The target is a four helix bundle protein from Blastocatellia.

Target sequence: MDKFELEKRTKRFALRIIAFAASLPQSKACAVIEYQLVKAGTSVGANYREANRGESRADFSHKIAIVEKECSESQYWLELCEEAELGNRDQRRWLLQESGELLAIFTSVGRSTKANRVRA

Starting minibinder sequence: SLPPPELRVRYAEIDKVWKKVKVKFNKAQANFEAALDEDEAGDKDPNNTDEGEREREAKVLRKLAALVYFGNAARKLRGQMQAIEAALQ

Folding the sequences together gives this model.
Amino acid sequence: MDKFELEKRTKRFALRIIAFAASLPQSKACAVIEYQLVKAGTSVGANYREANRGESRADFSHKIAIVEKECSESQYWLELCEEAELGNRDQRRWLLQESGELLAIFTSVGRSTKANRVRA
Amino acid sequence: SLPPPELRVRYAEIDKVWKKVKVKFNKAQANFEAALDEDEAGDKDPNNTDEGEREREAKVLRKLAALVYFGNAARKLRGQMQAIEAALQ
């Protein structure tokens, strides 16, 4: 999967996060969850795009670590939605699966970047 | 604050609008999903062009905007109904 395909995939993830958030109930607790989930979920693609625009391997590696963190945080908020049965069930289950797949991808990318640093 | 008979009339009026907005939200959701499917399929098409990609992305964003609009409207109306329910307790 090339970097442009992954940028599109992470953008679509962000769009689906925004769509899912529109299905959350109106309450103070859901407002906190909505804010945090949208922030984390949209940051995955934003930081990945920034990583691809960086000019050094150190900068790329740093940005990928941020992407991994945002994927993991998105997962957390989606798990809370799942456990509390908040929002559209099919959408959140799709997003849970996708966030796990994205986290695995970026973990692999991070490992590859660190391994290649030994070969300057 | 309104007395209980007027609150019940207000509740019924909001409920009617809420049901209509919920139908629009569900349609907007289906339209958004369809636009995403079209966009993903277009990326894999050997005949894909930059213009086609831009048009599909623009469509996705328009469908998302409608979805968000109706979702927010539905949640606001539901919140108003819940406030009336509490006031009638």

All structures and outcomes below are computed predictions, and none has been confirmed by experiment.

The first candidate changes E to T at position 33, in the binder's first helix, where E33 forms a salt bridge with target R16. The variant's predicted affinity is essentially maintained, and the starting design remains the baseline. T33 only grazes target R16, A19 and Q91, and the binder shifts, losing some packing while its Q29 settles against target A22 and S23 and its L36 against target L15. These contacts may offset the lost salt bridge.

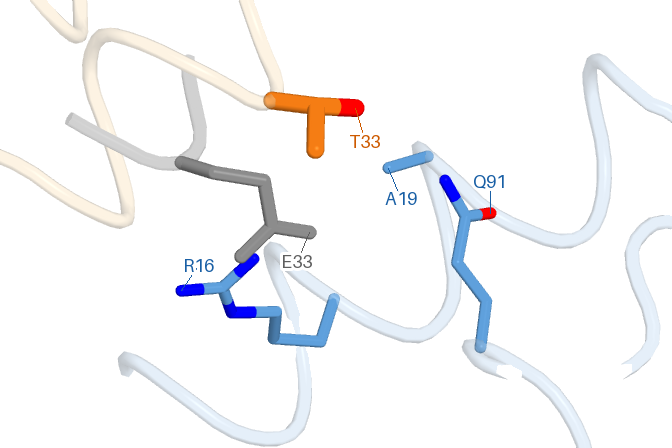
E to T at position 33, with the old side chain in gray, the new one in orange, and target R16, A19 and Q91 in blue. In every panel, a dashed line is a polar contact in that particular model; some don't hold up in repeat predictions, and the text doesn't count them.

The next edit is F to N at position 32, where the first helix lays an aromatic ring against target L15, R16 and A19. Predicted binding deteriorates, and the edit is dropped. N32 scarcely reaches target A19. A small polar side chain probably cannot cover this largely nonpolar patch, and new contacts from binder E33 and E40 do not make up the difference.

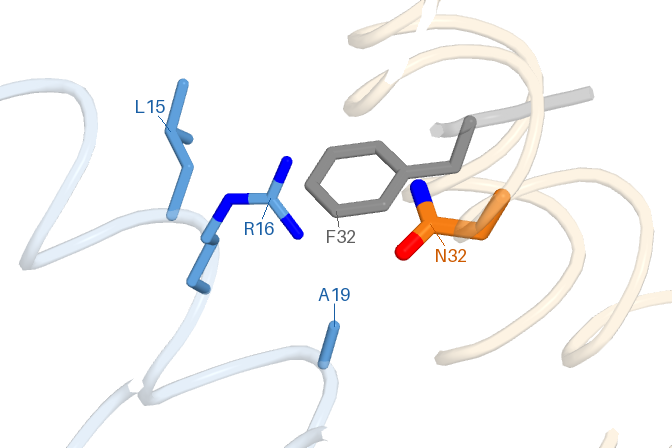
F to N at position 32, with target L15, R16 and A19.

On the second helix, L to F at position 64 replaces a leucine that rests on target L15, I18 and A19. The edit is computed to be affinity-reducing, so L64 stays. F64 still meets target L15 and I18 but loses A19, suggesting that a flat, rigid ring fits this surface less well than a branched chain.

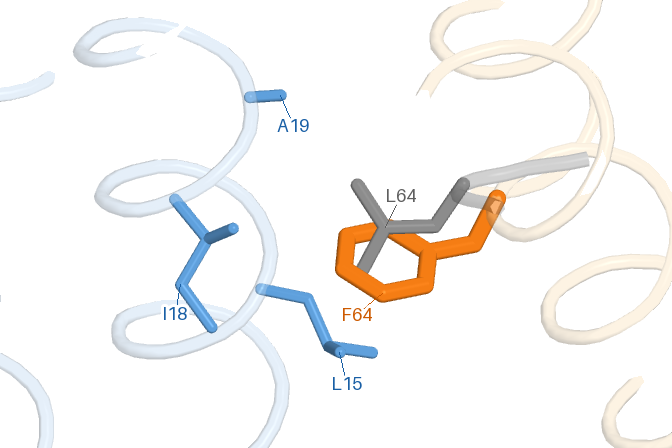
L to F at position 64, with target L15, I18 and A19.

Another candidate changes L to Y at position 64, again replacing the leucine against target L15, I18 and A19. This amounts to a large predicted loss for binding and is not retained. The binder cannot be placed reliably, so no new contacts can be assigned. Tyrosine plausibly shares the awkward shape of phenylalanine and adds a hydroxyl that is costly to bury.

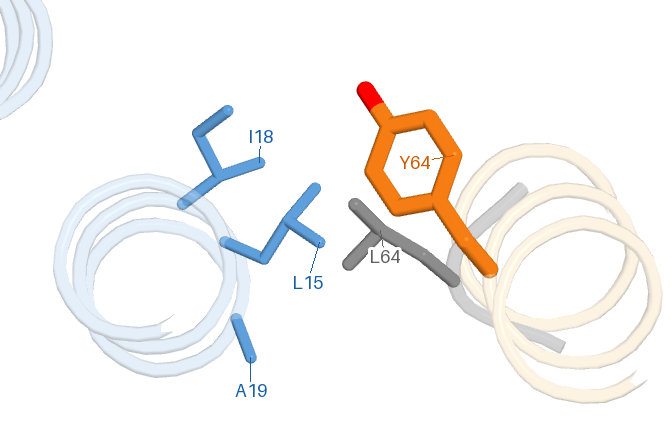
L to Y at position 64, with target L15, I18 and A19.

The edit D to E at position 43 lengthens a first-helix residue that lies against target K8 and forms salt bridges with both K8 and R12. The variant's predicted affinity decreases, and D43 is kept. E43 pairs only with target R12. Because the charge is unchanged, the likely cause is geometry, with the extra methylene carrying the carboxylate away from a spot that serves both partners.

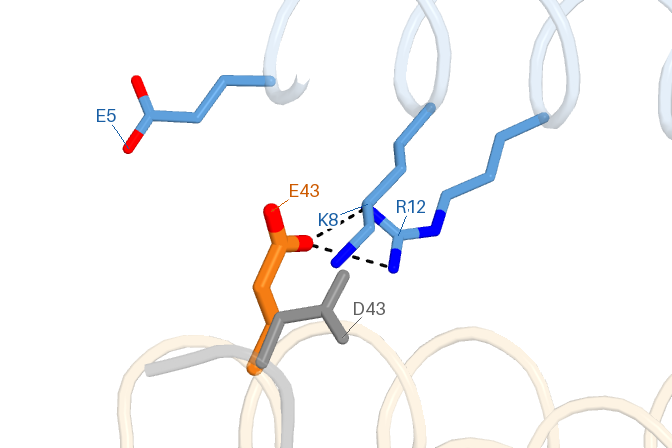
D to E at position 43, with target E5, K8 and R12.

In the second helix, L to R at position 67 puts a charged residue where leucine contacts target A19. Modelled binding holds steady, and the baseline is unchanged. R67 donates a hydrogen bond to the backbone of target I18, and the binder shifts, gaining contacts through its Q29 and L36 while losing some through F25, F32 and L64. The exchange appears roughly even.

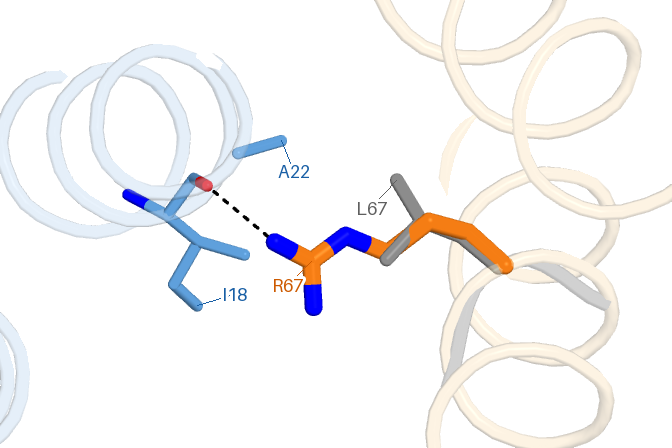
L to R at position 67, with the old binder laid onto the new pose beside target I18 and A22.

The next candidate changes R to M at position 75. From the second helix, R75 hydrogen bonds to the backbone of target A21, A22 and L24, lies against A22 and Q26, and forms a salt bridge with E34. The prediction classes the edit as strongly affinity-reducing, and it is discarded. No dependable bound arrangement emerges. Methionine has neither the charge nor the hydrogen bond donors of arginine, so the edit probably removes a polar anchor where the target's helix runs into a loop.

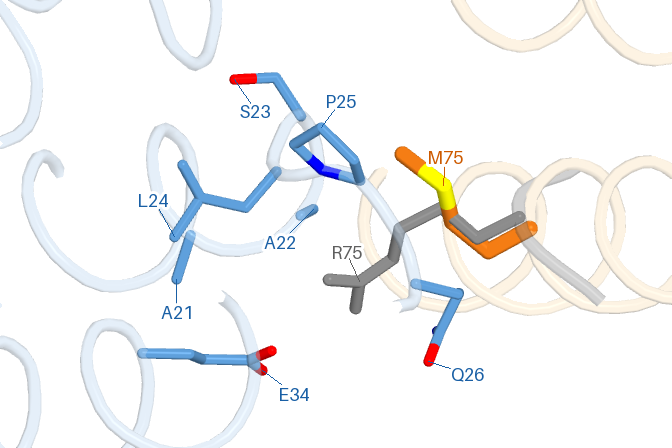
R to M at position 75, with target A21 through Q26 and E34.

The edit S to G at position 1 alters the loop at the binder's amino terminus, which has no stable contact with the target. The result is a predicted gain for binding, and this candidate becomes the baseline. G1 has no stable contact either, so the contacts do not explain the gain.

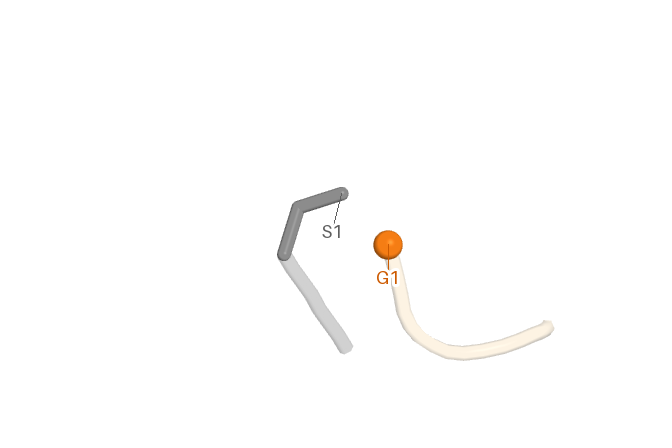
S to G at position 1, with no target residue close enough to be drawn.

On this baseline, F to I at position 32 substitutes an aliphatic side chain for the ring that covers target L15, R16 and A19. The variant's predicted affinity falls sharply, and F32 stays. I32 only brushes target A19, and binder L64 loses its hold on target L15, I18 and A19, although binder Q29 and E33 gain hydrogen bonds. Taken with the asparagine result, this suggests that the site needs the ring's size and shape, and that hydrophobicity alone is insufficient.

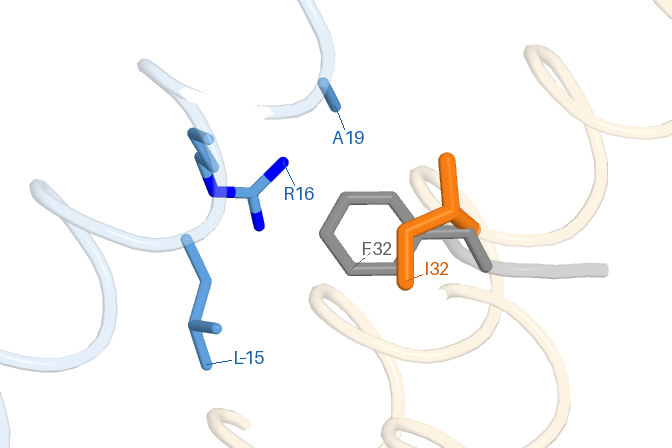
F to I at position 32, with target L15, R16 and A19.

The following candidate changes L to V at position 67, shortening the side chain that sits on target A19. Predicted binding improves, and V67 joins G1 in the baseline. V67 keeps the contact, while binder Q29 gains a hydrogen bond to the backbone of target A19 and binder L61 packs against target L15. The compact valine may let its neighbours seat better, although the tolerance of arginine shows that a long side chain can also be accommodated.

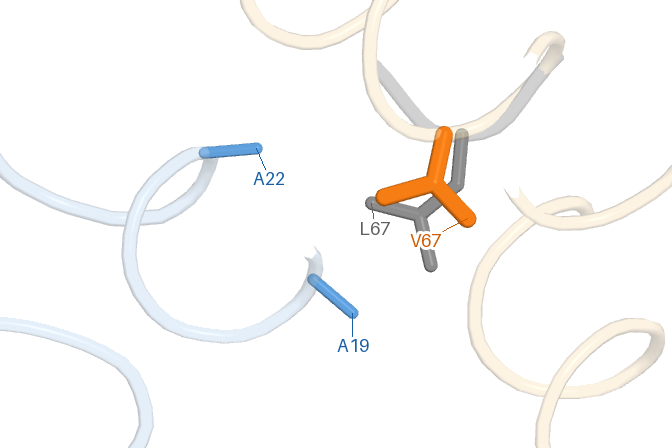
L to V at position 67, with target A19 and A22.

The edit V to A at position 17 trims a first-helix residue with no lasting target contact. It is computed to be affinity-neutral and is not carried forward. A17 likewise stays out of the interface. Binder R75 picks up contacts with target A21, A22 and L24, present at the start but missing from this baseline, without evident benefit.

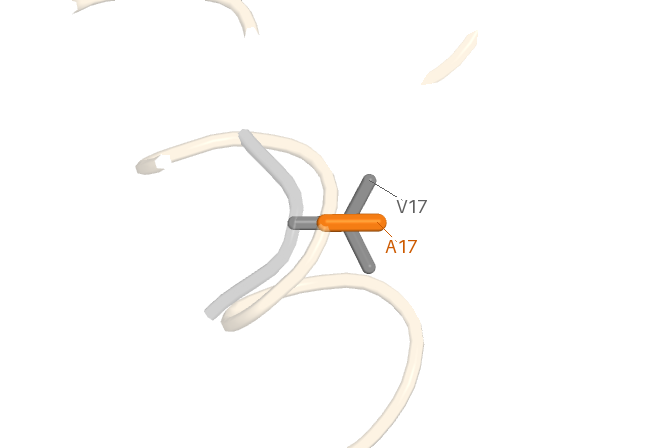
V to A at position 17, with no target residue near enough to be shown.

Also in the first helix, Q to N at position 29 shortens a residue that hydrogen bonds to target Q91 and the backbone of target A19. This makes little difference to predicted binding, and Q29 remains. N29 keeps only the bond to Q91, while binder R75 again picks up target A21, A22 and L24. The lost backbone bond may be minor, or offset by those contacts.

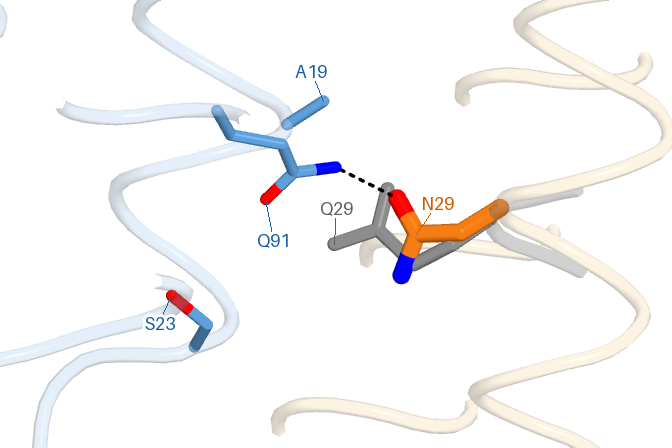
Q to N at position 29, with target A19, S23 and Q91.

The next candidate changes R to E at position 78, reversing the charge of a second-helix residue that makes no consistent contact with the target. The variant's predicted affinity increases, and E78 enters the baseline alongside G1 and V67. E78 lies against target Q26 and hydrogen bonds to its backbone, and binder R75 recovers its contacts with target A21, A22 and L24. Since the same recovery accompanies neutral edits, the new hold on the target's loop is the likelier explanation.

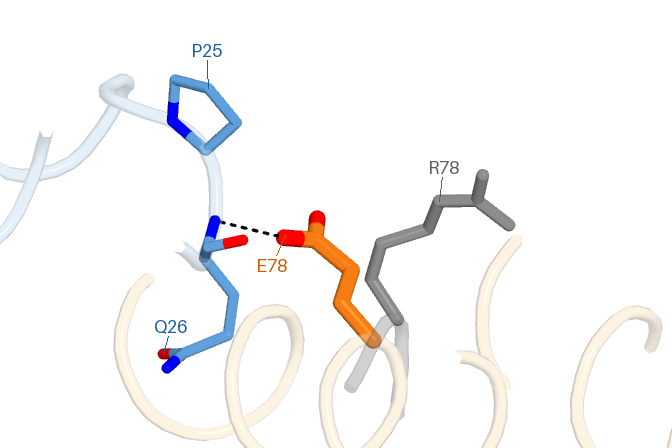
R to E at position 78, with target P25 and Q26.

The edit D to K at position 37 reverses a charge on the first helix, where D37 only skims target R16. Modelled binding holds steady, and the edit is not adopted. K37 has no persistent target contact, and binder D43 loses its packing against target K8. Position 37 seems too peripheral for its charge to matter much.

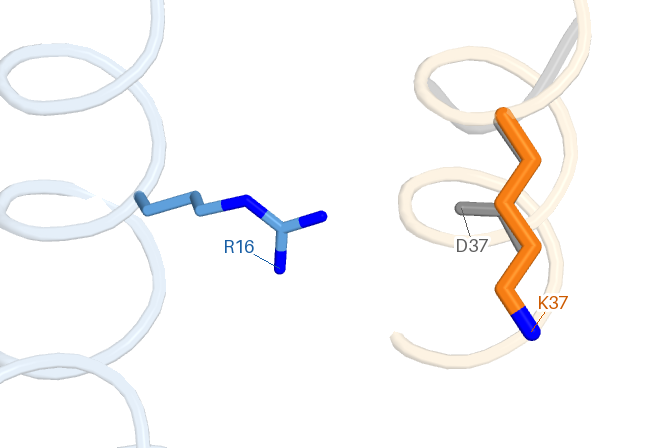
D to K at position 37, with target R16.

Next to it, L to R at position 36 replaces a leucine that lies along target R12 and R16. The prediction classes this edit as strongly affinity-reducing, so L36 is retained. R36 finds no stable contact, the binder shifts, and target R16 loses both its packing with binder F32 and its salt bridge with binder E33. Leucine probably suits the aliphatic stems of the target arginines, whereas another positive charge is repelled by their tips.

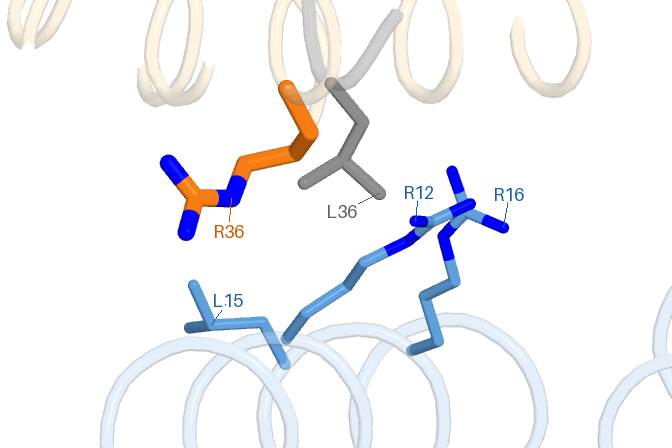
L to R at position 36, with target R12, L15 and R16.

Further along the first helix, D to S at position 39 replaces an aspartate that forms a salt bridge with target R12. The edit is neither a clear gain nor a clear loss for predicted binding, and the baseline stands. S39 hardly meets target R12, but binder D37 forms a salt bridge with target R16. That new pair may compensate, and binder D43 still offers target R12 an acidic partner.

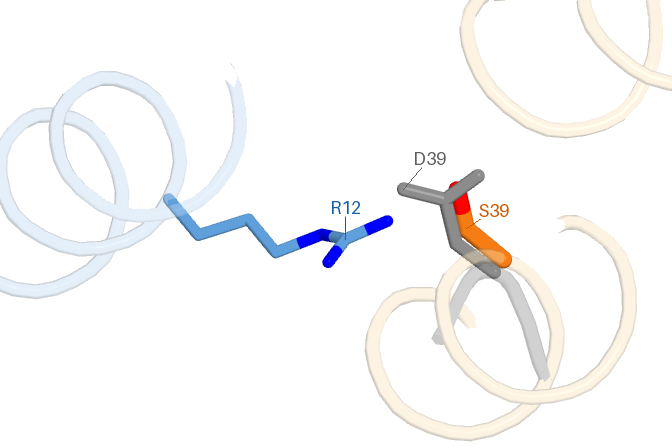
D to S at position 39, with target R12.

The edit Q to Y at position 29 places an aromatic ring where glutamine hydrogen bonds to target Q91 and the backbone of target A19. The variant's predicted affinity is maintained, and Q29 stays in the baseline. Y29 rests against target A19, F20 and Q91, so packing apparently substitutes for the hydrogen bonds.

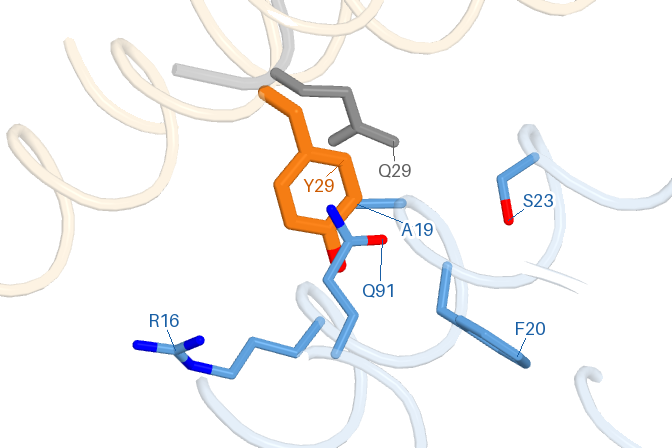
Q to Y at position 29, with target R16, A19, F20, S23 and Q91.

The best design overall combines S to G at position 1, L to V at position 67 and R to E at position 78. Its predicted binding is far better than that of the starting design, and its interface is modelled with confidence.

Final sequence: GLPPPELRVRYAEIDKVWKKVKVKFNKAQANFEAALDEDEAGDKDPNNTDEGEREREAKVLRKLAAVVYFGNAARKLEGQMQAIEAALQ

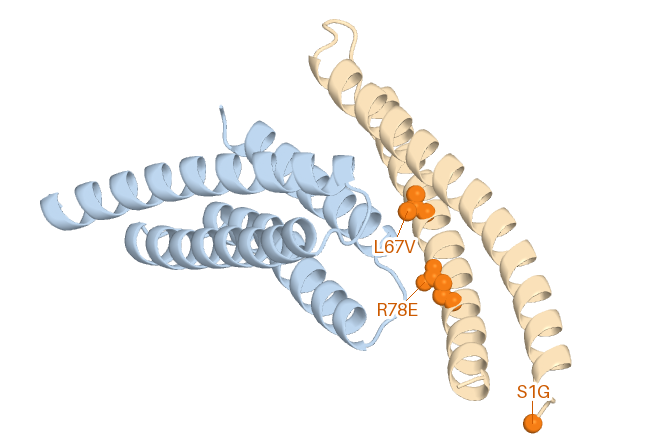
The whole final complex, with the target in pale blue, the binder in pale orange and the side chains that differ from the start as orange spheres.

Against this target, the predictions favor a closely fitted hydrophobic centre over target L15, I18 and A19, built from phenylalanine at binder position 32, leucine at 64 and valine at 67, with support from binder L61. On one side, the target's basic K8, R12 and R16 are best met by leucine at 36 surrounded by acidic residues. Among these, the short aspartate is preferred at 43, while the salt bridge from either 33 or 39 can be given up with little predicted cost. On the other side, the predictions favor arginine at 75, to engage the target's backbone and its E34, and glutamate at 78, to reach target Q26.

Binder positions 17, 29 and 37 tolerate the substitutions tried, and glycine at 1 is favored for reasons the interface does not reveal. The predictions argue against a smaller, nonaromatic residue at 32, an aromatic ring at 64, a longer acid at 43, a positive charge at 36 and a nonpolar replacement for the arginine at 75.